The alpha subunit of bacterial integration host factor, a DNA-bending protein, sets a binder a mixed chemical problem. Its helices expose oily side chains, its strands offer backbone hydrogen bonds, and charged residues lie scattered around both. A minibinder has to satisfy all this with just 69 residues. Every structure and outcome here is a computational prediction, and none comes from an experiment.

The target sequence: MAITKADIVQTVRQRLNLSKEESADVVESVFELIRSQLEGGEPVKISGFGNFTTRKKNPRKGRNPKTGEKAEISARRVVTFKASHIFLDRVNKGQG

The starting binder: QLIFDENSKDLSKKQKEAMKVLTDLFVETLRKNGVKLEKGDIEIEINVGESGIEIMLKVFDEYAKLANQ

Folding the sequences together gives this model.
């Protein structure tokens, strides 16, 4: 089970009756908005889908395998995604 | 914060429609494959230079892993 960028663009093309170029452009613009917000530390809320929040991760503590000393893992961003109740219900269909 | 909904004035109509199509595609694909989701947060690490599509597909892939349980 996999979804690719091409799958997304094709689906947008078919369901919105757009040209291939228009579909690729709008898909890329949506993703760029999401990326730029998260890169800037700002949350993104998508109705019917979920909430993205981000934080700069403190350097992760690790171990030097030879000395046992703490070793710093380079800082990265963490994105937390929380699915909306609507999204969860749609996927689950309300069945256990 | 950026809000994708029907009332947003900062997004074009096409952008709102495209995001809805994406959401529908994710729901349909997960449901078709029998995925059952539980409440809870998903954490994703993002490296410098990752694109927005990579972020979105990481979310999908985390849910897809649950189909193997």
């Amino acid at each position: 089970m996999a979804i690719t960028k091409a799958d997304i663009v094709q689906t947008v093309r078919q369901r919105l009756n757009l040209s291939k170029e228009e579909s690729a452009d709008v898909v890329e613009s949506v993703f760029e908005l999401i990326r730029s917000q998260l890169e800037g530390g700002e949350p993104v809320k998508i109705s019917g889908f979920g909430n993205f929040t981000t934080r700069k991760k403190n350097p992760r503590k690790g171990r030097n395998p030879k000395t046992g000393e703490k070793a710093e893992i380079s800082a990265r961003r963490v994105v937390t995604f929380k699915a909306s109740h609507i999204f969860l219900d749609r996927v689950n269909k309300g069945q256990g | 914060q950026l809000i994708f909904d029907e009332n947003s004035k900062d997004l074009s109509k096409k952008q709102k429609e495209a995001m809805k199509v994406l959401t529908d595609l994710f729901v349909e694909t997960l449901r078709k494959n029998g995925v059952k989701l539980e409440k809870g947060d998903i954490e994703i690490e993002i490296n410098v230079g990752e694109s927005g599509i990579e972020i979105m597909l990481k979310v999908f892939d985390e849910y897809a892993k649950l189909a193997n349980q």

The binder begins with two helices laid against the target's hydrophobic surfaces and two strands paired with the target's own. Each mutant is built on the best design so far and compared with it. Mutations always refer to the binder.

Problem: What does L30K/A67F do to predicted binding?

Solution: It weakens binding. L30, in the binder's first helix, rests against target F87 and V91, while lysine keeps only V91. Near the end of the second helix, A67 grazes target M1, and phenylalanine finds no lasting partner. A charge beside an oily patch may be the cost, though the two mutations cannot be separated.

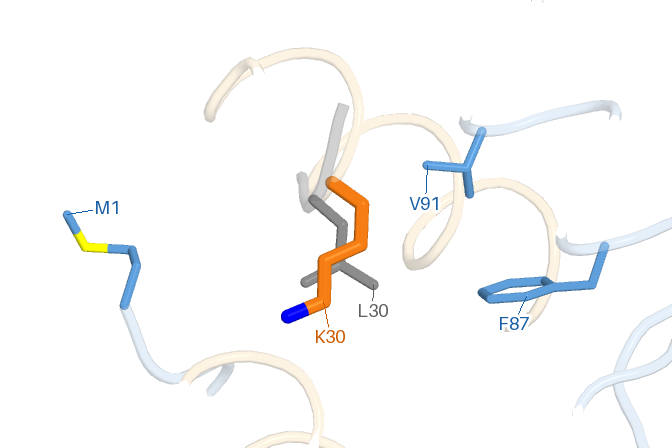
L30K near target M1, F87 and V91, with the old side chain gray, the new one orange and target residues blue. Only one of the repeated predictions is pictured each time, with dashes for its possible hydrogen bonds; some don't hold up in repeat predictions, and the text doesn't count them.

Problem: Is T23Q/I42V predicted to bind more strongly or more weakly than the best design so far?

Solution: Neither; it binds equivalently. In the first helix, glutamine keeps threonine's contact with target F49 but lets go of F87. In the second strand, valine packs and pairs with target F81 just as isoleucine does. Backbone pairing needs no particular side chain, which may explain the tolerance there.

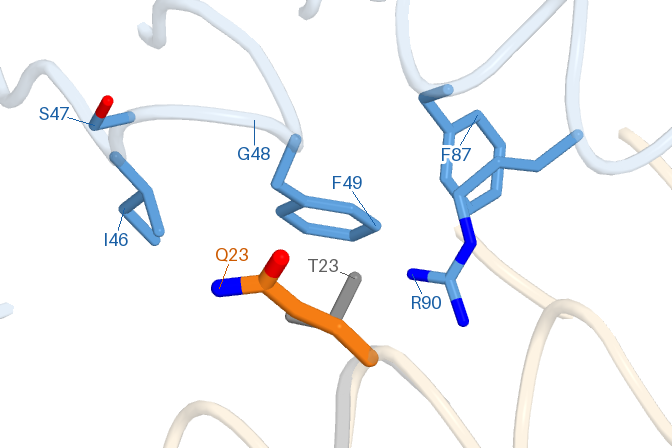
T23Q near target F49, F87 and R90.

Problem: By computed estimate, does I42L/E50S strengthen, weaken or preserve binding?

Solution: It preserves binding. Leucine also retains both the backbone hydrogen bond and the packing with target F81. Loop position 50 only brushes target R35, as glutamate or serine, so there seems to be little charge pairing to lose.

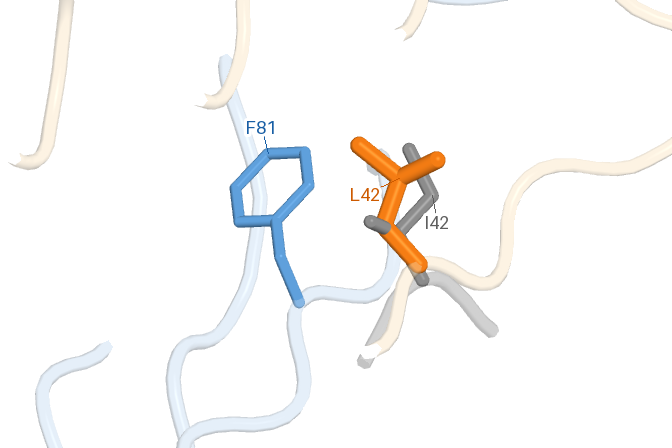
I42L beside target F81.

Problem: How does modelled binding respond to Y63Q/A67R?

Solution: It holds steady. Y63, in the second helix, packs against target F81, whereas glutamine only skims F81, A83 and F87. R67 has no stable partner. Meanwhile, binder R31 and V35 gain hydrogen bonds near the target's C-terminus, perhaps offsetting the lost ring.

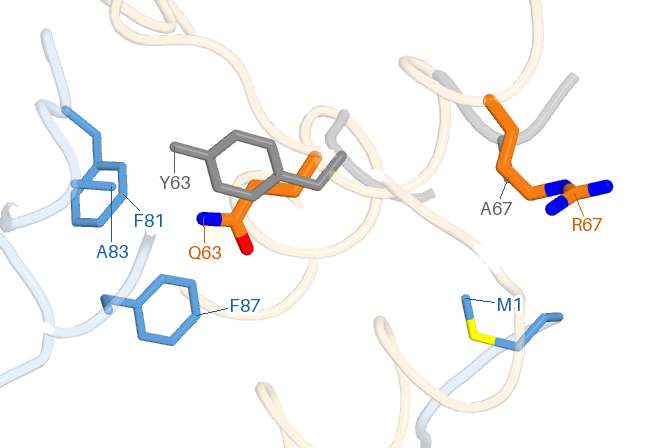
Y63Q/A67R with target M1, F81, A83 and F87.

Problem: Which better describes D5H/K39H in the model, a stronger binder or a weaker one?

Solution: Neither; the two designs are about level. Both mutations sit in loops. Position 5 stays in glancing contact with target S47. K39 grazes target H85 and L88, and histidine settles against L88, apparently too small a gain to matter.

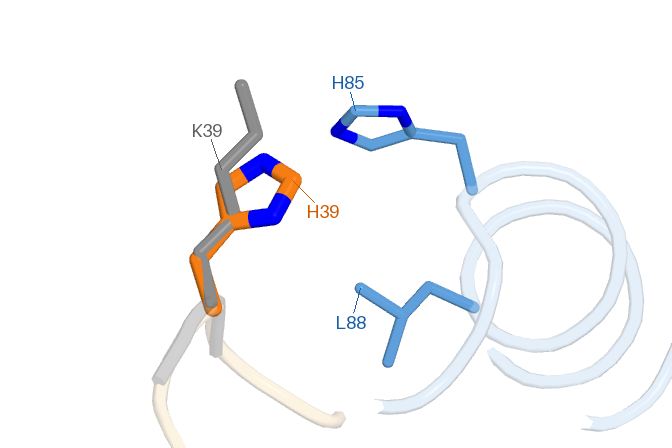
K39H near target H85 and L88.

Problem: Should we expect L22I/I53F to strengthen, weaken or preserve binding?

Solution: It strengthens binding, by this estimate. In the first helix, I22 keeps leucine's contacts with target I8 and F31 and adds V27. In the second, I53 touches target K5 and F31, and phenylalanine extends that to I8, V27 and E28. The pair probably fills this largely hydrophobic patch more completely. Both mutations are carried forward.

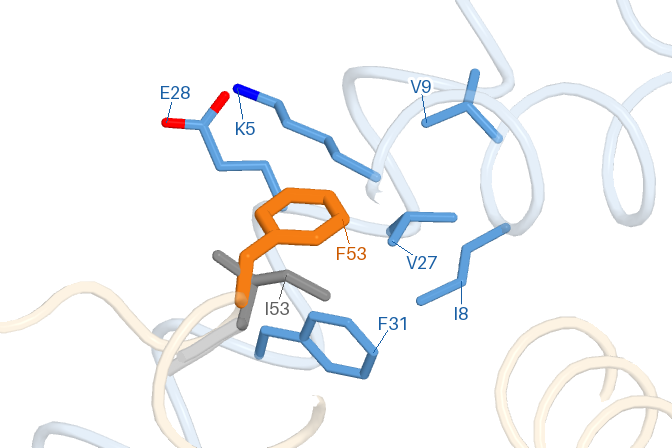
I53F among target K5, I8, V27, E28 and F31.

Problem: What does L37I/G40I do to binding in the model?

Solution: Nothing notable. In the loop before the second strand, I37 matches leucine's packing on target F87, L88 and V91 and its backbone hydrogen bond to N92. G40 hardly reaches target F81, while isoleucine meets K82, A83 and L88 and pairs with the A83 backbone. The first helix sheds some packing, which may cancel the gain.

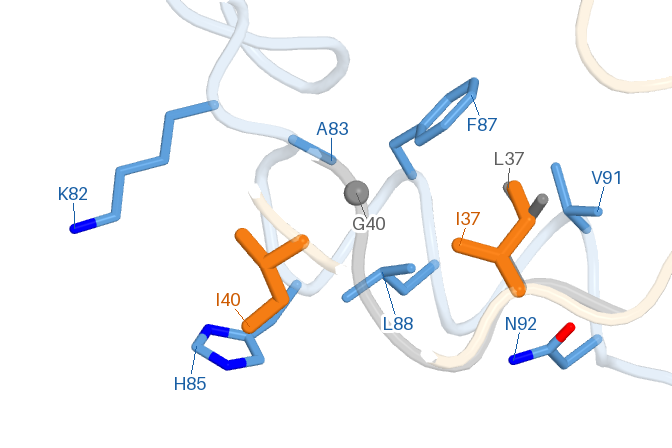
L37I/G40I with target K82, A83, F87, L88, V91 and N92.

Problem: Does I42F/E45D come out as a stronger or a weaker predicted binder?

Solution: Neither; it is comparable. Even phenylalanine at 42 keeps the same hold on target F81. Along the same strand, E45 forms salt bridges with target K57 and R76, and the shorter aspartate retains only K57. Binder E43 picks up a bridge to target R55, possibly compensating.

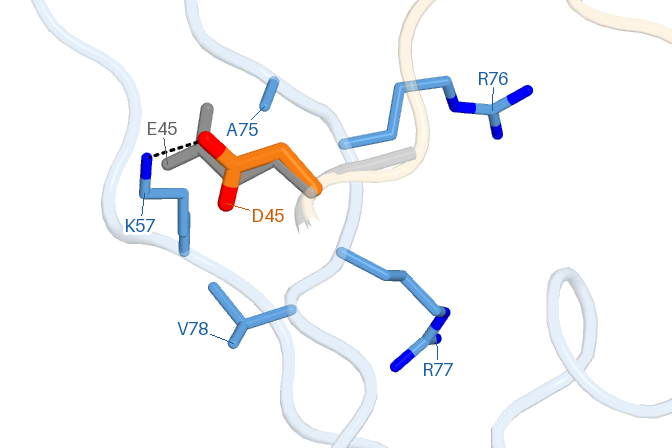
E45D near target K57 and R76.

Problem: Is E17R/F53W computed to strengthen, weaken or preserve binding?

Solution: It preserves binding. Position 17, in the first helix, leans on target L16 with either charge, presumably through the side chain's carbon stem. Tryptophan at 53 keeps target K5, I8, V27 and F31 and trades E28 for V9. The patch seems to accept a larger ring without rewarding it.

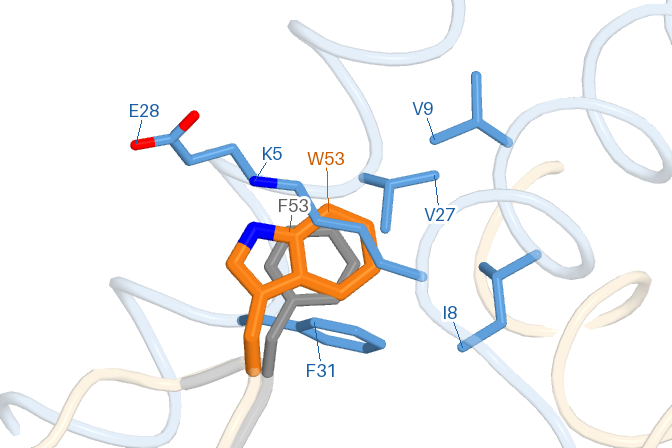
F53W among target K5, I8, V9, V27, E28 and F31.

Problem: What effect does V27I/I46K have on predicted binding?

Solution: It strengthens binding. V27, in the first helix, packs against target F87, R90 and V91, and the longer isoleucine also reaches F49. In the second strand, lysine keeps I46's packing on target L38 and V79 and its backbone bond to R77. It gives up packing on R77 but forms a salt bridge with E39. Lysine plausibly suits this spot because its stem covers oily residues while its tip meets an acid, though either mutation could drive the gain. Both are kept.

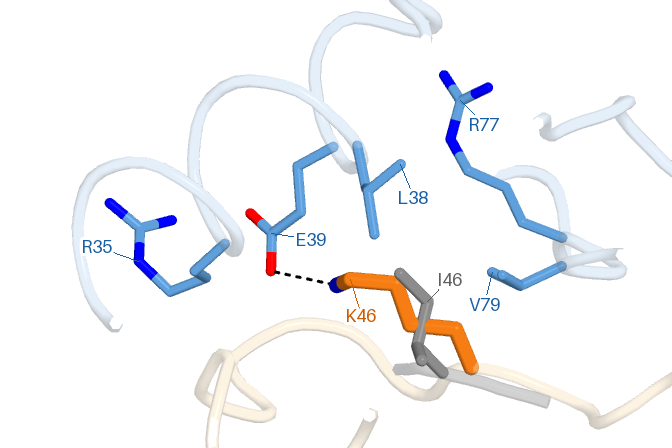
I46K with target L38, E39, R77 and V79.

Problem: Is L25E/L37V modelled as a stronger or a weaker binder than the best design so far?

Solution: A stronger one. L25, in the first helix, packs against target I3 and I8, whereas glutamate only brushes these and T11. V37 loses target F87 but keeps L88, V91 and the backbone bond to N92. These thinner contacts do not explain the gain. Shifts elsewhere may contribute: binder I22 regains target V27, binder F53 reaches target I3, and binder E28 switches its salt bridge from target R15 to R90. Both mutations are carried forward.

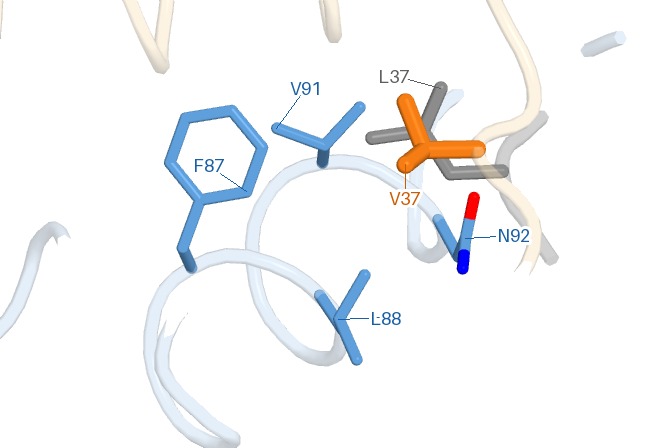
L37V with target F87, L88, V91 and N92.

Problem: By the model's estimate, does K36N/Y63R strengthen, weaken or preserve binding?

Solution: It weakens binding greatly. Loop residue K36 hydrogen-bonds to the target backbone at N92 and G94, while the shorter asparagine only grazes N92. Y63 now packs against target F81 and F87, and arginine holds neither. Since an earlier design tolerates glutamine at 63, losing the ring may not be the whole story. The missing lysine bonds or a charge beside the phenylalanines could be responsible.

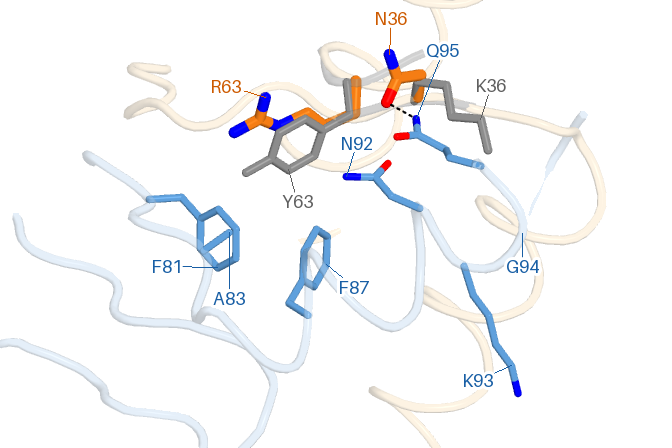
K36N/Y63R with target F81, F87, N92 and G94.

Problem: What does L30A/E43K do to computed binding?

Solution: Very little. Alanine at 30 loses target F87, keeps V91 and picks up M1. Position 43, in the second strand, rests on target V78 with either charge. Because lysine at 30 also loses F87, that contact alone is unlikely to explain the earlier L30K/A67F setback.

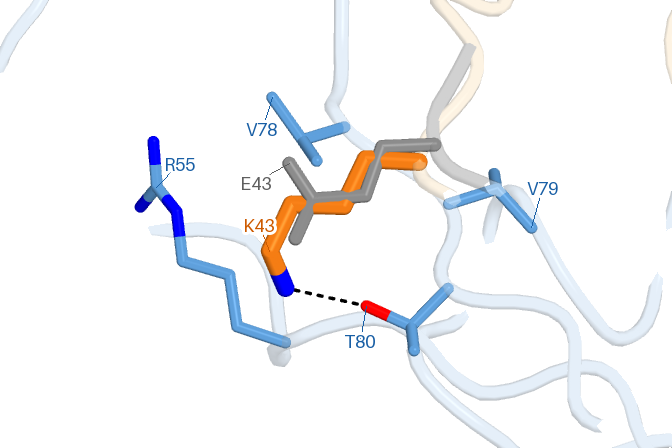
E43K near target R55, V78 and T80.

Problem: Would E43R/F60H be expected to bind more strongly or more weakly?

Solution: Neither; it is predicted to bind much the same. Arginine at 43 moves from target V78 to T80, again suggesting little preference for charge. In the second helix, histidine keeps F60's packing against target M1 and I3, so a smaller, more polar ring appears adequate.

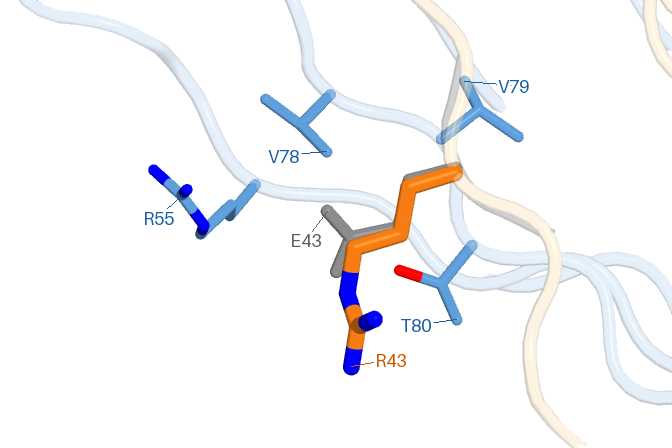
E43R near target R55, V78 and T80.

Problem: Do the predictions have F53I/F60Y strengthening, weakening or preserving binding?

Solution: Weakening it, and by a lot. F53 by now touches target I3, T4, K5, I8 and F31, and isoleucine retains only I8 and F31. Y60 keeps target M1 and I3 and adds a hydrogen bond to the M1 backbone. The lost ring at 53 is the likelier cause, consistent with the phenylalanine and tryptophan mutants, though it is never tested alone.

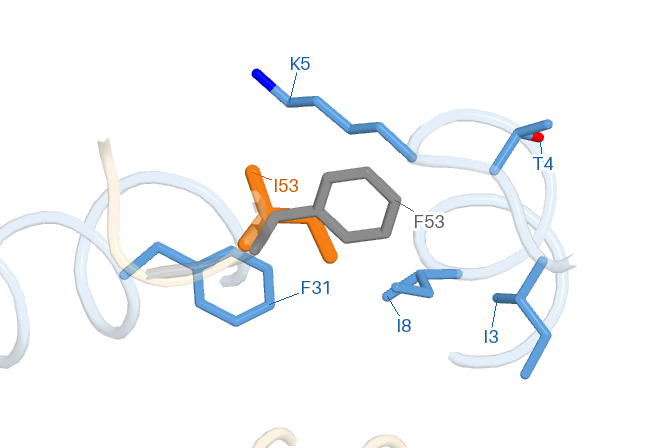
F53I with target I3, T4, K5, I8 and F31.

Problem: How does V21L/G52E affect modelled binding?

Solution: It weakens binding sharply. In the first helix, leucine keeps V21's contacts with target V12 and R15 and swaps T11 for L16. G52, in the second helix, makes a backbone hydrogen bond with target F31. Glutamate loses it and presses against F31, I34 and R35, while binder K46 loses its packing on target E39. Crowding where glycine allowed a close approach is a reasonable guess, but V21L may share the blame.

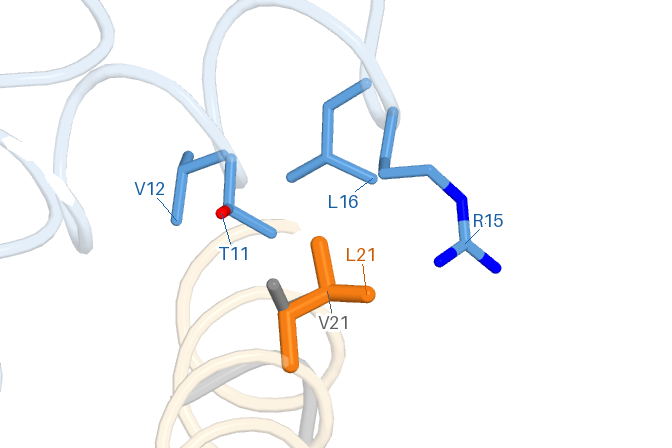
V21L with target T11, V12, R15 and L16.

Problem: Is D24E/I44W a stronger or a weaker binder, as computed?

Solution: A weaker one. D24, in the first helix, forms a salt bridge with target R90. Glutamate turns to R15 instead, and binder E28 loses R90 too. In the second strand, tryptophan keeps I44's packing and backbone bond with target V79 and adds F52 and F81. The abandoned arginine or an overly bulky ring may outweigh that extra contact.

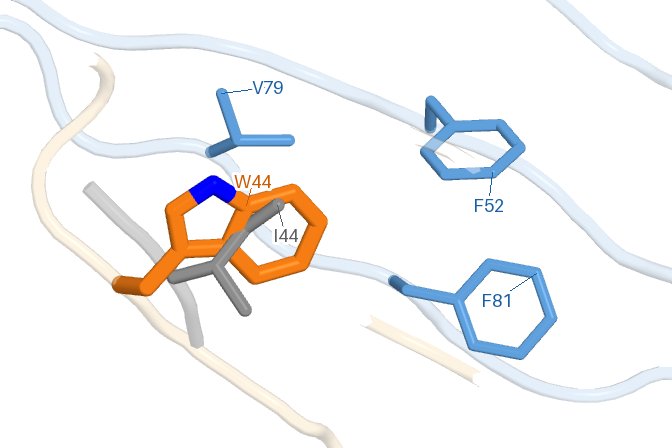
I44W with target F52, V79 and F81.

The best design overall carries L22I/L25E/V27I/L37V/I46K/I53F. It is predicted to bind far better than the starting design, and its interface is modelled with confidence.

The final sequence: QLIFDENSKDLSKKQKEAMKVITDEFIETLRKNGVKVEKGDIEIEKNVGESGFEIMLKVFDEYAKLANQ

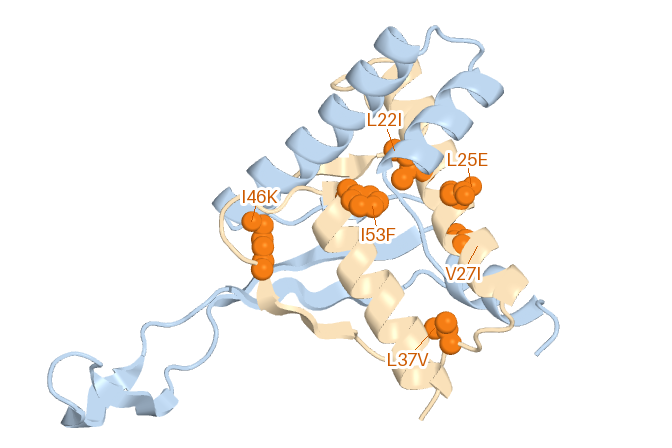
The final complex, with the target pale blue, the binder pale orange and side chains that differ from the start as orange spheres.

So what does this target want? The predictions favor hydrophobic cover for its helices: an aromatic ring at binder position 53 and isoleucine at 22 around target I8 and F31, isoleucine at 27 against target F49, F87 and V91, and a ring at 60 over target M1 and I3. They also favor glutamate at 25 and valine at 37, for less obvious reasons. Throughout, binder L2 and F4 pair with the target's backbone around K45, and positions 42, 44 and 46 pair with target F81, V79 and R77.

The favored polar partners are lysine at 46 for target E39, lysine at 36 for the target backbone at N92 and G94, and acids at 24 and 28 for target R90. Position 42 accepts varied hydrophobic residues, while 17 and 43 accept either charge. Because mutations come in pairs, the warnings are inferences, but the predictions argue against shrinking the ring at 53, replacing glycine 52 with glutamate, shortening lysine 36, putting tryptophan at 44, or placing a positive charge at 30 or 63 beside the target's phenylalanines.